# Editing a nanobody against *Macrococcus* catalase

The target was catalase from *Macrococcus*, an enzyme that decomposes hydrogen peroxide; the sequence used may represent a single domain. The site combined one face of a helix with neighbouring loops and strands.

Target sequence: MKDKAFYIIQTIERLAKTAKGGKRAHTKGFNYSGEVKLNVEGQKLLGQYHKAHVRLSDALTTKNHISKLVPLKGMAIRFEGSNPIDLVLVTFPYFPWTKADSIYKIAQYSNAIHDANNIGVKLNLFRYLMKIEEFHKEWKKFILNQPILPTFKVKTYYNLHYFKTSDNQIVRFRTTLKGEMIILQAEIHQQPHPISELPNNYQLVDIGTIQLKEAAKENIEVFDLFQTGSNLTPLADDEIIQLRSELYIISHQRRIAEGIDYDNVIPLDKLD

Starting nanobody (VHH): EVQLVESGGGLVQAGGSLRLSCVASGIVIKNKYMAWYRQPPGNERDWVATIALTLERYADSVKGRFTVSRDNAKNTLYLQMNSLEPEDTATYYCWDNYHKIWGQGTLVTVSS

Computed backbone of the complex, before any changes:
Amino acid sequence: MKDKAFYIIQTIERLAKTAKGGKRAHTKGFNYSGEVKLNVEGQKLLGQYHKAHVRLSDALTTKNHISKLVPLKGMAIRFEGSNPIDLVLVTFPYFPWTKADSIYKIAQYSNAIHDANNIGVKLNLFRYLMKIEEFHKEWKKFILNQPILPTFKVKTYYNLHYFKTSDNQIVRFRTTLKGEMIILQAEIHQQPHPISELPNNYQLVDIGTIQLKEAAKENIEVFDLFQTGSNLTPLADDEIIQLRSELYIISHQRRIAEGIDYDNVIPLDKLD
Amino acid sequence: EVQLVESGGGLVQAGGSLRLSCVASGIVIKNKYMAWYRQPPGNERDWVATIALTLERYADSVKGRFTVSRDNAKNTLYLQMNSLEPEDTATYYCWDNYHKIWGQGTLVTVSS
Repeated sequence: MKDKAFYIIQTIERLAKTAKGGKRAHTKGFNYSGEVKLNVEGQKLLGQYHKAHVRLSDALTTKNHISKLVPLKGMAIRFEGSNPIDLVLVTFPYFPWTKADSIYKIAQYSNAIHDANNIGVKLNLFRYLMKIEEFHKEWKKFILNQPILPTFKVKTYYNLHYFKTSDNQIVRFRTTLKGEMIILQAEIHQQPHPISELPNNYQLVDIGTIQLKEAAKENIEVFDLFQTGSNLTPLADDEIIQLRSELYIISHQRRIAEGIDYDNVIPLDKLD
Repeated sequence: EVQLVESGGGLVQAGGSLRLSCVASGIVIKNKYMAWYRQPPGNERDWVATIALTLERYADSVKGRFTVSRDNAKNTLYLQMNSLEPEDTATYYCWDNYHKIWGQGTLVTVSS
């Protein structure tokens, strides 16, 4: 897992523009402060919170007009306090890959295409890349069923991973942005689900709102998967969640090693 | 008020063992990105170990000898140090990444 995660991060940095001191590709995003109002169910699941930082962004890191045609948007929420909760949500209702190995293969083919010096070889490698079943198979269905609108509004955002509460409930959060208000909901599940499958057999519960107030003075780009408050524990038995946790740690440590000052600084010694 | 308090340091002979504790108050350390650092006399702080969720990471100089862990019920971070060497002599600190706070440190001295 760690070696595959390291390879994936190196590939991303190499392909996305690696000459800028090893910085990751910057996503365009908008940051807001917000007022949190949780109902009884929301307080049970999350705790007591009154303020949040919200970031709206494109979920893909590509910097071309194609990202506007893909309806994949991101919302990240930090519930502020002594025990903050970070939620990372996207407009895709499930994670499209079931195995870390699929993401590793995508990175391998992407590097091979980059290194090839022959158009025929590049096109053939691209053909093999497009045959990676899990991502390619589901993408068409998602695109064909989505409205093509360059907006963050009137979309449902889904957490990328599930949580276990201290009383053993399985939950996933979702939001809807209507005007300047975020409507918060929780899916209450009877059993764990793979994040790569569309869930069913859950109770949907309203848990509160976040009223967006003003543009935030701080530009927070990095949300910490390990900021879970006092009641939530991320389900970590999913292979993709484990991979994402490794990617987060490696990416953060490499930025520190390059002398980049971050709010959430973790010194790098050696990743291997 | 958020506080981290390290303890368990002291004088130990080479080859010995110590367990350091870092008791947190004002925050819940469950799942959080927490770390141990050390500052040898007259030197800068060096990273020692990190724990995040279920993942543990170690500096090469301590890998296989040190173990980071936490007890959620006691809200305490631990560093188990085995096979101590004189080069491990330092003041050891725990670190909360979100609040960017250090504890006051606990001195570990390893004699030859």

Nothing was measured in a laboratory: all structures and outcomes were computed. Residues are numbered sequentially along each chain, without an antibody scheme.

Initially, the binder's CDR2 lay against the target helix at S245, E246 and I249 and against nearby F226. CDR1 reached target N83, S230 and T233, while CDR3 met R78, S82 and P84. Each design was made from, and compared with, the best so far, termed the template.

## 1. G26D and L55P

Where G26D and L55P were made, predicted affinity dropped steeply. Binder G26, in CDR1, had only grazed target S82, whereas L55, in CDR2, had rested against S245, E246 and I249 on the target helix. The variant could not be placed reliably. Proline may have distorted CDR2 while removing that packing, although its effect was not separated from that of the aspartate. Neither edit was kept.

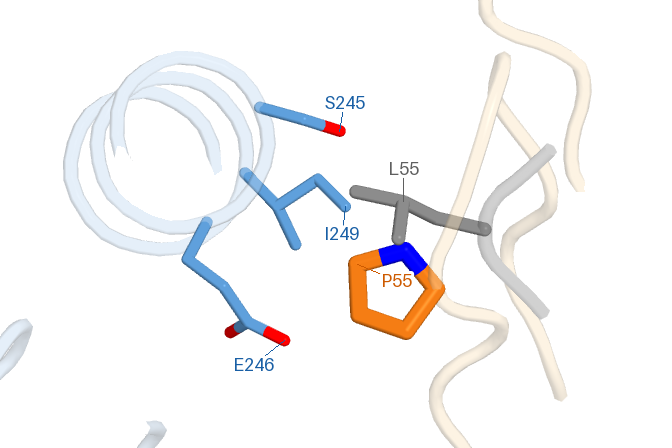
L55P beside target S245, E246 and I249, with the old side chain gray, the new one orange and target residues blue. These views use one predicted model apiece and draw its polar contacts as dashes; the text goes by what most predictions agree on, which may be fewer bonds.

## 2. Y33F and H99T

Modelled binding under Y33F and H99T was severely impaired. In the template, Y33 of CDR1 contacted target F226 and I249, and H99 of CDR3 hydrogen-bonded to the backbone of target S82. No dependable complex emerged afterwards. Threonine may have been too short to keep that bond, or the tyrosine hydroxyl may have mattered in a way its contacts did not reveal. The template stood.

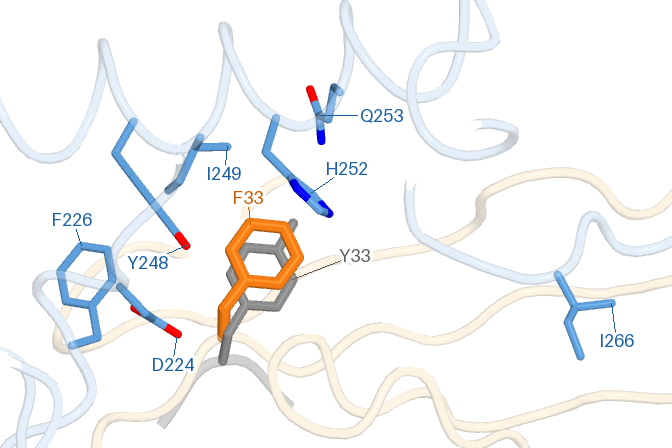
Y33F among target residues including F226, Y248, I249 and H252.

## 3. R57N and N97T

With R57N and N97T, predicted affinity stayed about where it was. In CDR2, R57 had formed a salt bridge with target E246 and touched I249, but lay near the like charge of target K2; N57 instead hydrogen-bonded to target Q253. In CDR3, T97 settled against target H252, which N97 had only brushed.

CDR1 also rearranged. Binder K30 gained a hydrogen bond to target T233, K32 met target Q227, and the Y33 backbone bonded to target D224. Meanwhile, N31 lost its bonds to target T228 and L232, and Y33 left target F226. Gains and losses plausibly cancelled, and the edits were not adopted.

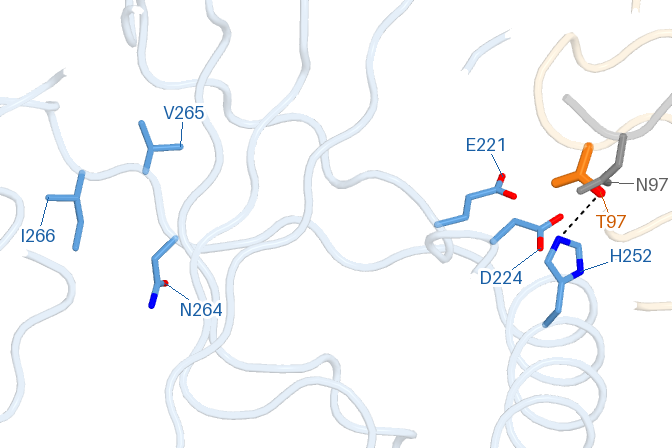
N97T with surrounding target residues, including D224, H252 and N264.

## 4. L55P and Y98N

The mutant carrying L55P and Y98N showed greatly diminished predicted binding. Binder L55 had covered the target helix, and the Y98 ring in CDR3 had lain against target R78, P84 and Q227. The new pose was uncertain, but a small amide would be unlikely to replace that aromatic surface. Proline at 55 had now accompanied two losses, so Y98N could not be blamed separately. Both edits were discarded.

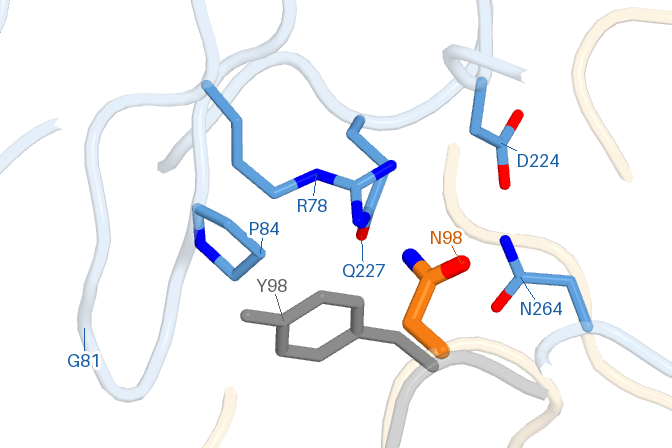
Y98N laid onto the earlier design's pose, near target R78, P84 and Q227.

## 5. I27L and N97D

Given I27L and N97D, affinity was expected to increase. Binder residue 27, in CDR1, remained at the fringe of target S82 and N83. D97, however, turned a glancing approach to target H252 into close packing and a hydrogen bond, a natural pairing of carboxylate and imidazole.

The pose shifted, with the same exchange of CDR1 contacts as in design 3. Because that exchange had brought no net gain there, the bond to H252 was the likelier explanation, though I27L may have contributed. This design became the template.

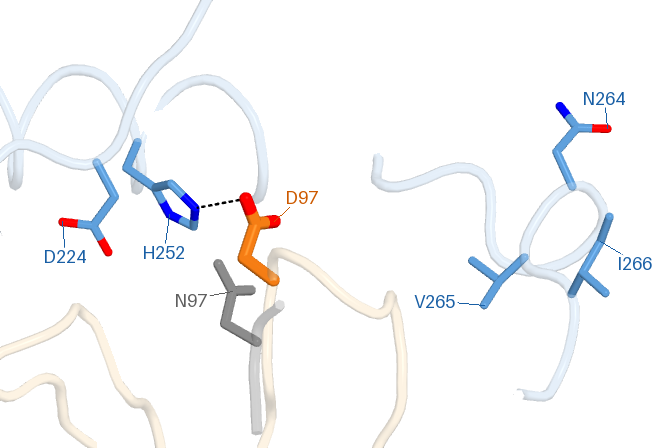
N97D and its target neighbours, including D224, H252 and I266.

## 6. T50S and E56Q

Here T50S and E56Q were examined, and computed binding was essentially unaffected. Both CDR2 residues had been marginal, T50 skimming target I249 and Q253, and E56 skimming target K2. S50 retained only the faint I249 contact, and Q56 had no consistent partner. A new backbone-to-backbone hydrogen bond between binder K32 and target F226 brought no evident benefit, and the template was retained.

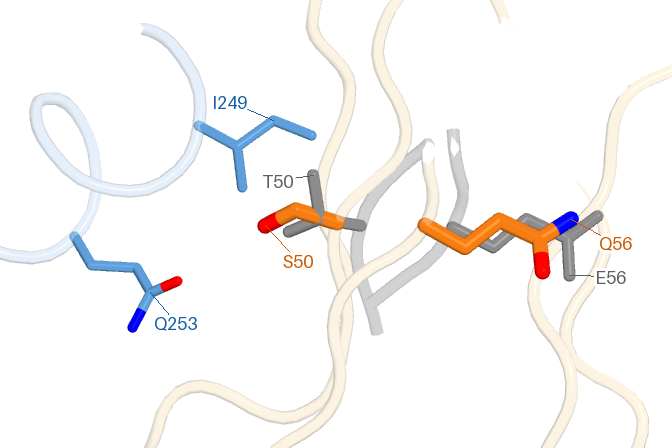
T50S and E56Q, shown with target I249 and Q253.

## 7. R57K and K100V

Where R57K and K100V were made, predicted affinity fell sharply. Binder R57 had paired with target E246 and leaned on I249, while K100 in CDR3 had no stable contact in this template. The variant yielded no trustworthy pose. The contacts did not explain so large a loss, since lysine preserved the charge at 57 and asparagine had been tolerated there in design 3. The edits were dropped.

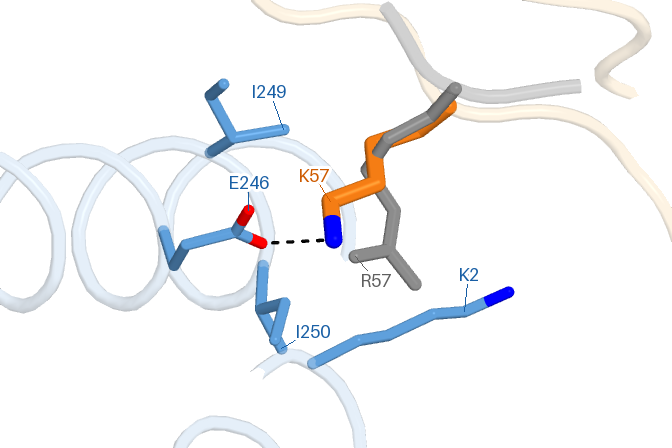
R57K near target K2, E246, I249 and I250.

## 8. D97G and K100R

Predicted binding under D97G and K100R was badly impaired, and the binder's position became uncertain. Glycine removed the side chain that had bonded to target H252 and may also have loosened CDR3. That seemed the simpler explanation, but binder K100 had now been replaced in two heavy losses, so an indirect role for it remained possible. The template was unchanged.

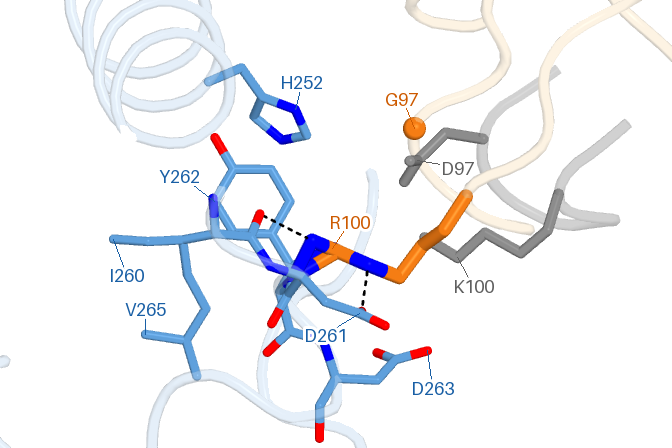
D97G and K100R with target residues including H252, Y262 and D263.

## 9. A52S and E56T

With A52S and E56T, modelled affinity rose. In CDR2, A52 had touched target F226 and I249; S52 kept the latter contact and hydrogen-bonded through its backbone to target S245. T56 lost the faint contact with target K2. Elsewhere, binder Y33 gained packing against target I249, and the backbone bond between binder K32 and target F226 seen in design 6 reappeared.

Neither new hydroxyl had an evident target partner, which suggested that the gain came from better seating of the loops. Both edits entered the template.

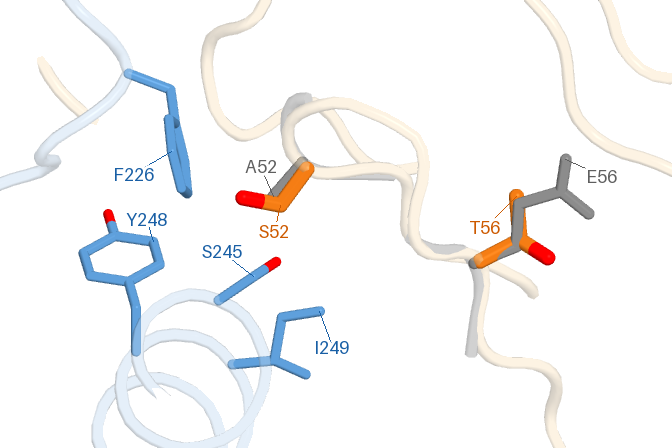
A52S and E56T, shown with target F226, S245, Y248 and I249.

## 10. K30A and L55S

The mutant carrying K30A and L55S showed enhanced predicted binding. Alanine gave up the hydrogen bonds from binder K30 to target S230 and T233, and scarcely reached F226. S55 lost leucine's contact with target I249 but stayed against S245 and E246 and hydrogen-bonded to both, as suited a small hydroxyl on a polar patch.

Nearby, binder L53 gained contacts with target I241 and S245, T54 bonded to target Q242, and R57 no longer lay near target K2. A closer CDR2 fit probably outweighed the lost bonds, although either edit could have enabled it. Both were carried forward in the new template.

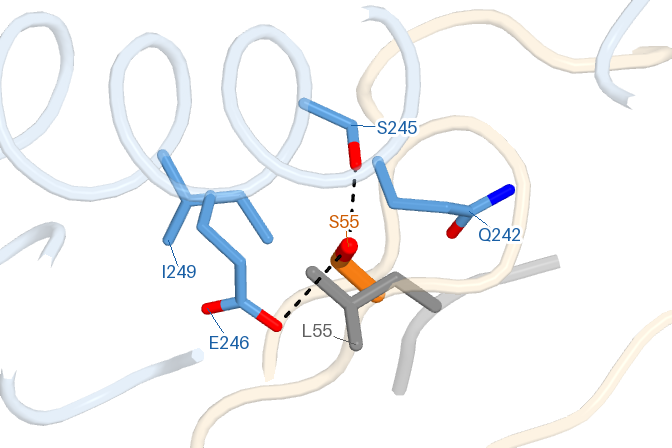
L55S against target Q242, S245, E246 and I249.

## 11. L27E and N31K

Given L27E and N31K, affinity was expected to decrease greatly. In CDR1, L27 had been peripheral to target S82, N83 and P84, while N31 had rested on target P234. No convincing arrangement was found for the variant. A long, charged lysine may have fitted poorly against that proline, though the glutamate could also have been responsible. Neither edit was retained.

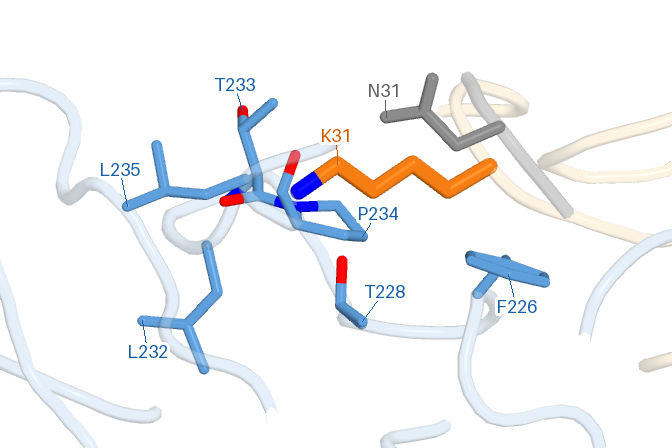
N31K laid onto the earlier design's pose, near target F226, T233 and P234.

## 12. Y33L and Y98Q

Here Y33L and Y98Q were examined, and computed binding was much diminished. Binder Y33 had nestled against target Y248, I249 and H252, hydrogen-bonding to H252 and, through its backbone, to D224. Binder Y98 had covered target R78 and P84 and bonded to the G81 backbone. The new complex was too uncertain to interpret, but neither replacement offered tyrosine's combination of a flat ring and a polar tip. The template kept both tyrosines.

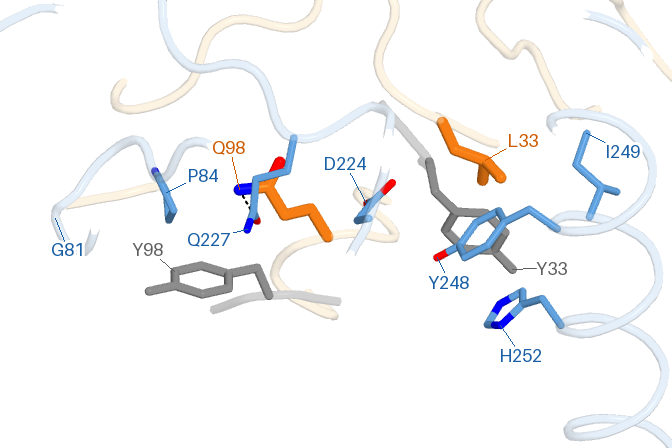
Y33L and Y98Q with target residues including G81, P84, Y248 and H252.

## 13. V28L and S55Q

Where V28L and S55Q were made, predicted affinity dropped far below the template's. In CDR1, L28 reproduced valine's contacts with target N83 and S230. Q55 still touched target S245 and E246 but exchanged its hydrogen bonds to them for one to Q242. The backbone of binder S52 gained a bond to target S245, while binder V2 and H99 lost their packing against target S82. The larger side chains may have unsettled the fit, though these modest changes only partly explained the loss. The design was set aside.

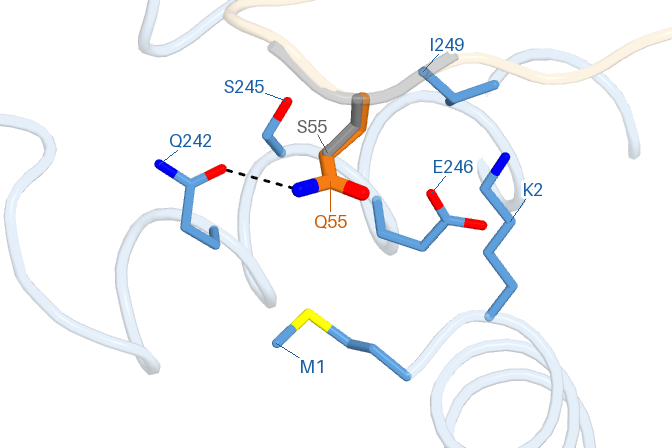
S55Q beside target residues including Q242, S245 and E246.

## 14. A30W and Y33H

Modelled binding under A30W and Y33H was strongly impaired, leaving no reliable pose. Binder A30 had only just reached target F226, and tryptophan may have crowded that loop. Histidine at 33 may have been too small and polar to reproduce tyrosine's fit against target Y248, I249 and H252. The two effects could not be separated, and the template stood.

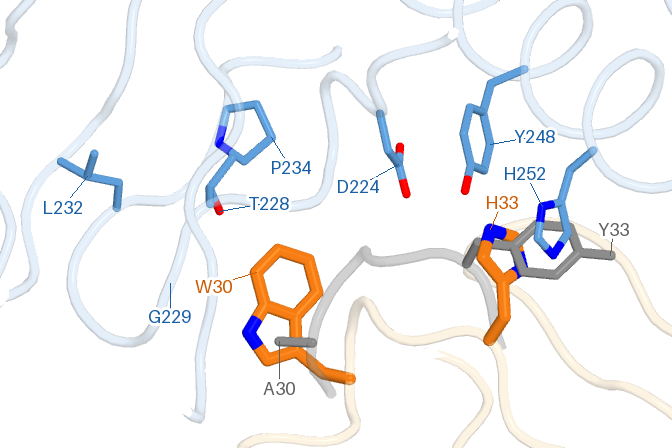
A30W and Y33H among target residues including D224, P234, Y248 and H252.

## 15. D97N and H99N

With D97N and H99N, predicted affinity fell heavily. Binder D97 and H99 had each combined packing with a hydrogen bond, to target H252 and the S82 backbone respectively. The variant's placement was unresolved. Because the starting nanobody had formed an interface with N97, reversion alone seemed an incomplete explanation; both CDR3 anchors may have weakened together. Neither edit was adopted.

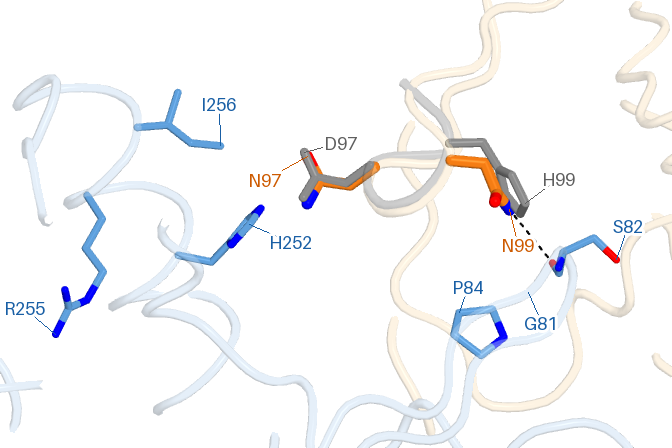
D97N and H99N with target residues including S82, P84 and H252.

## The resulting design and the needs of the site

Design 10 was the best overall, carrying I27L, K30A, A52S, L55S, E56T and N97D. It was predicted to bind far better than the starting nanobody, and its interface was modelled with confidence.

Final sequence: EVQLVESGGGLVQAGGSLRLSCVASGLVIANKYMAWYRQPPGNERDWVATISLTSTRYADSVKGRFTVSRDNAKNTLYLQMNSLEPEDTATYYCWDDYHKIWGQGTLVTVSS

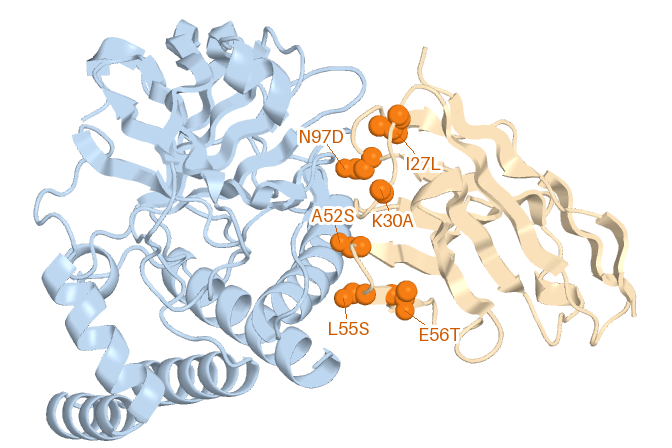
The final complex, with the target pale blue, the binder pale orange and side chains that differ from the start as orange spheres.

Because edits came in pairs, preferences at single positions remained inferences. The predictions favored two binder tyrosines, Y33 against target Y248, I249 and H252, and Y98 over target R78 and P84. Beside them, they favored aspartate at 97 to engage target H252 and histidine at 99 to reach the target S82 backbone. Along the target helix, they favored small polar residues at binder positions 52 and 55, the latter bonding to target S245 and E246, with hydrophobic L53 between them against target F226 and I241. Binder V28, N31 and K32 held the adjoining loops and strand, while alanine sufficed at 30.

The predictions disfavored designs that replaced either tyrosine, H99 or K100, exchanged D97 for glycine or asparagine, put proline or glutamine at 55, introduced charge at 27 and 31, or placed leucine at 28 or tryptophan at 30. Overall, they favored preserving the aromatic anchors and surrounding them with short side chains able to form hydrogen bonds.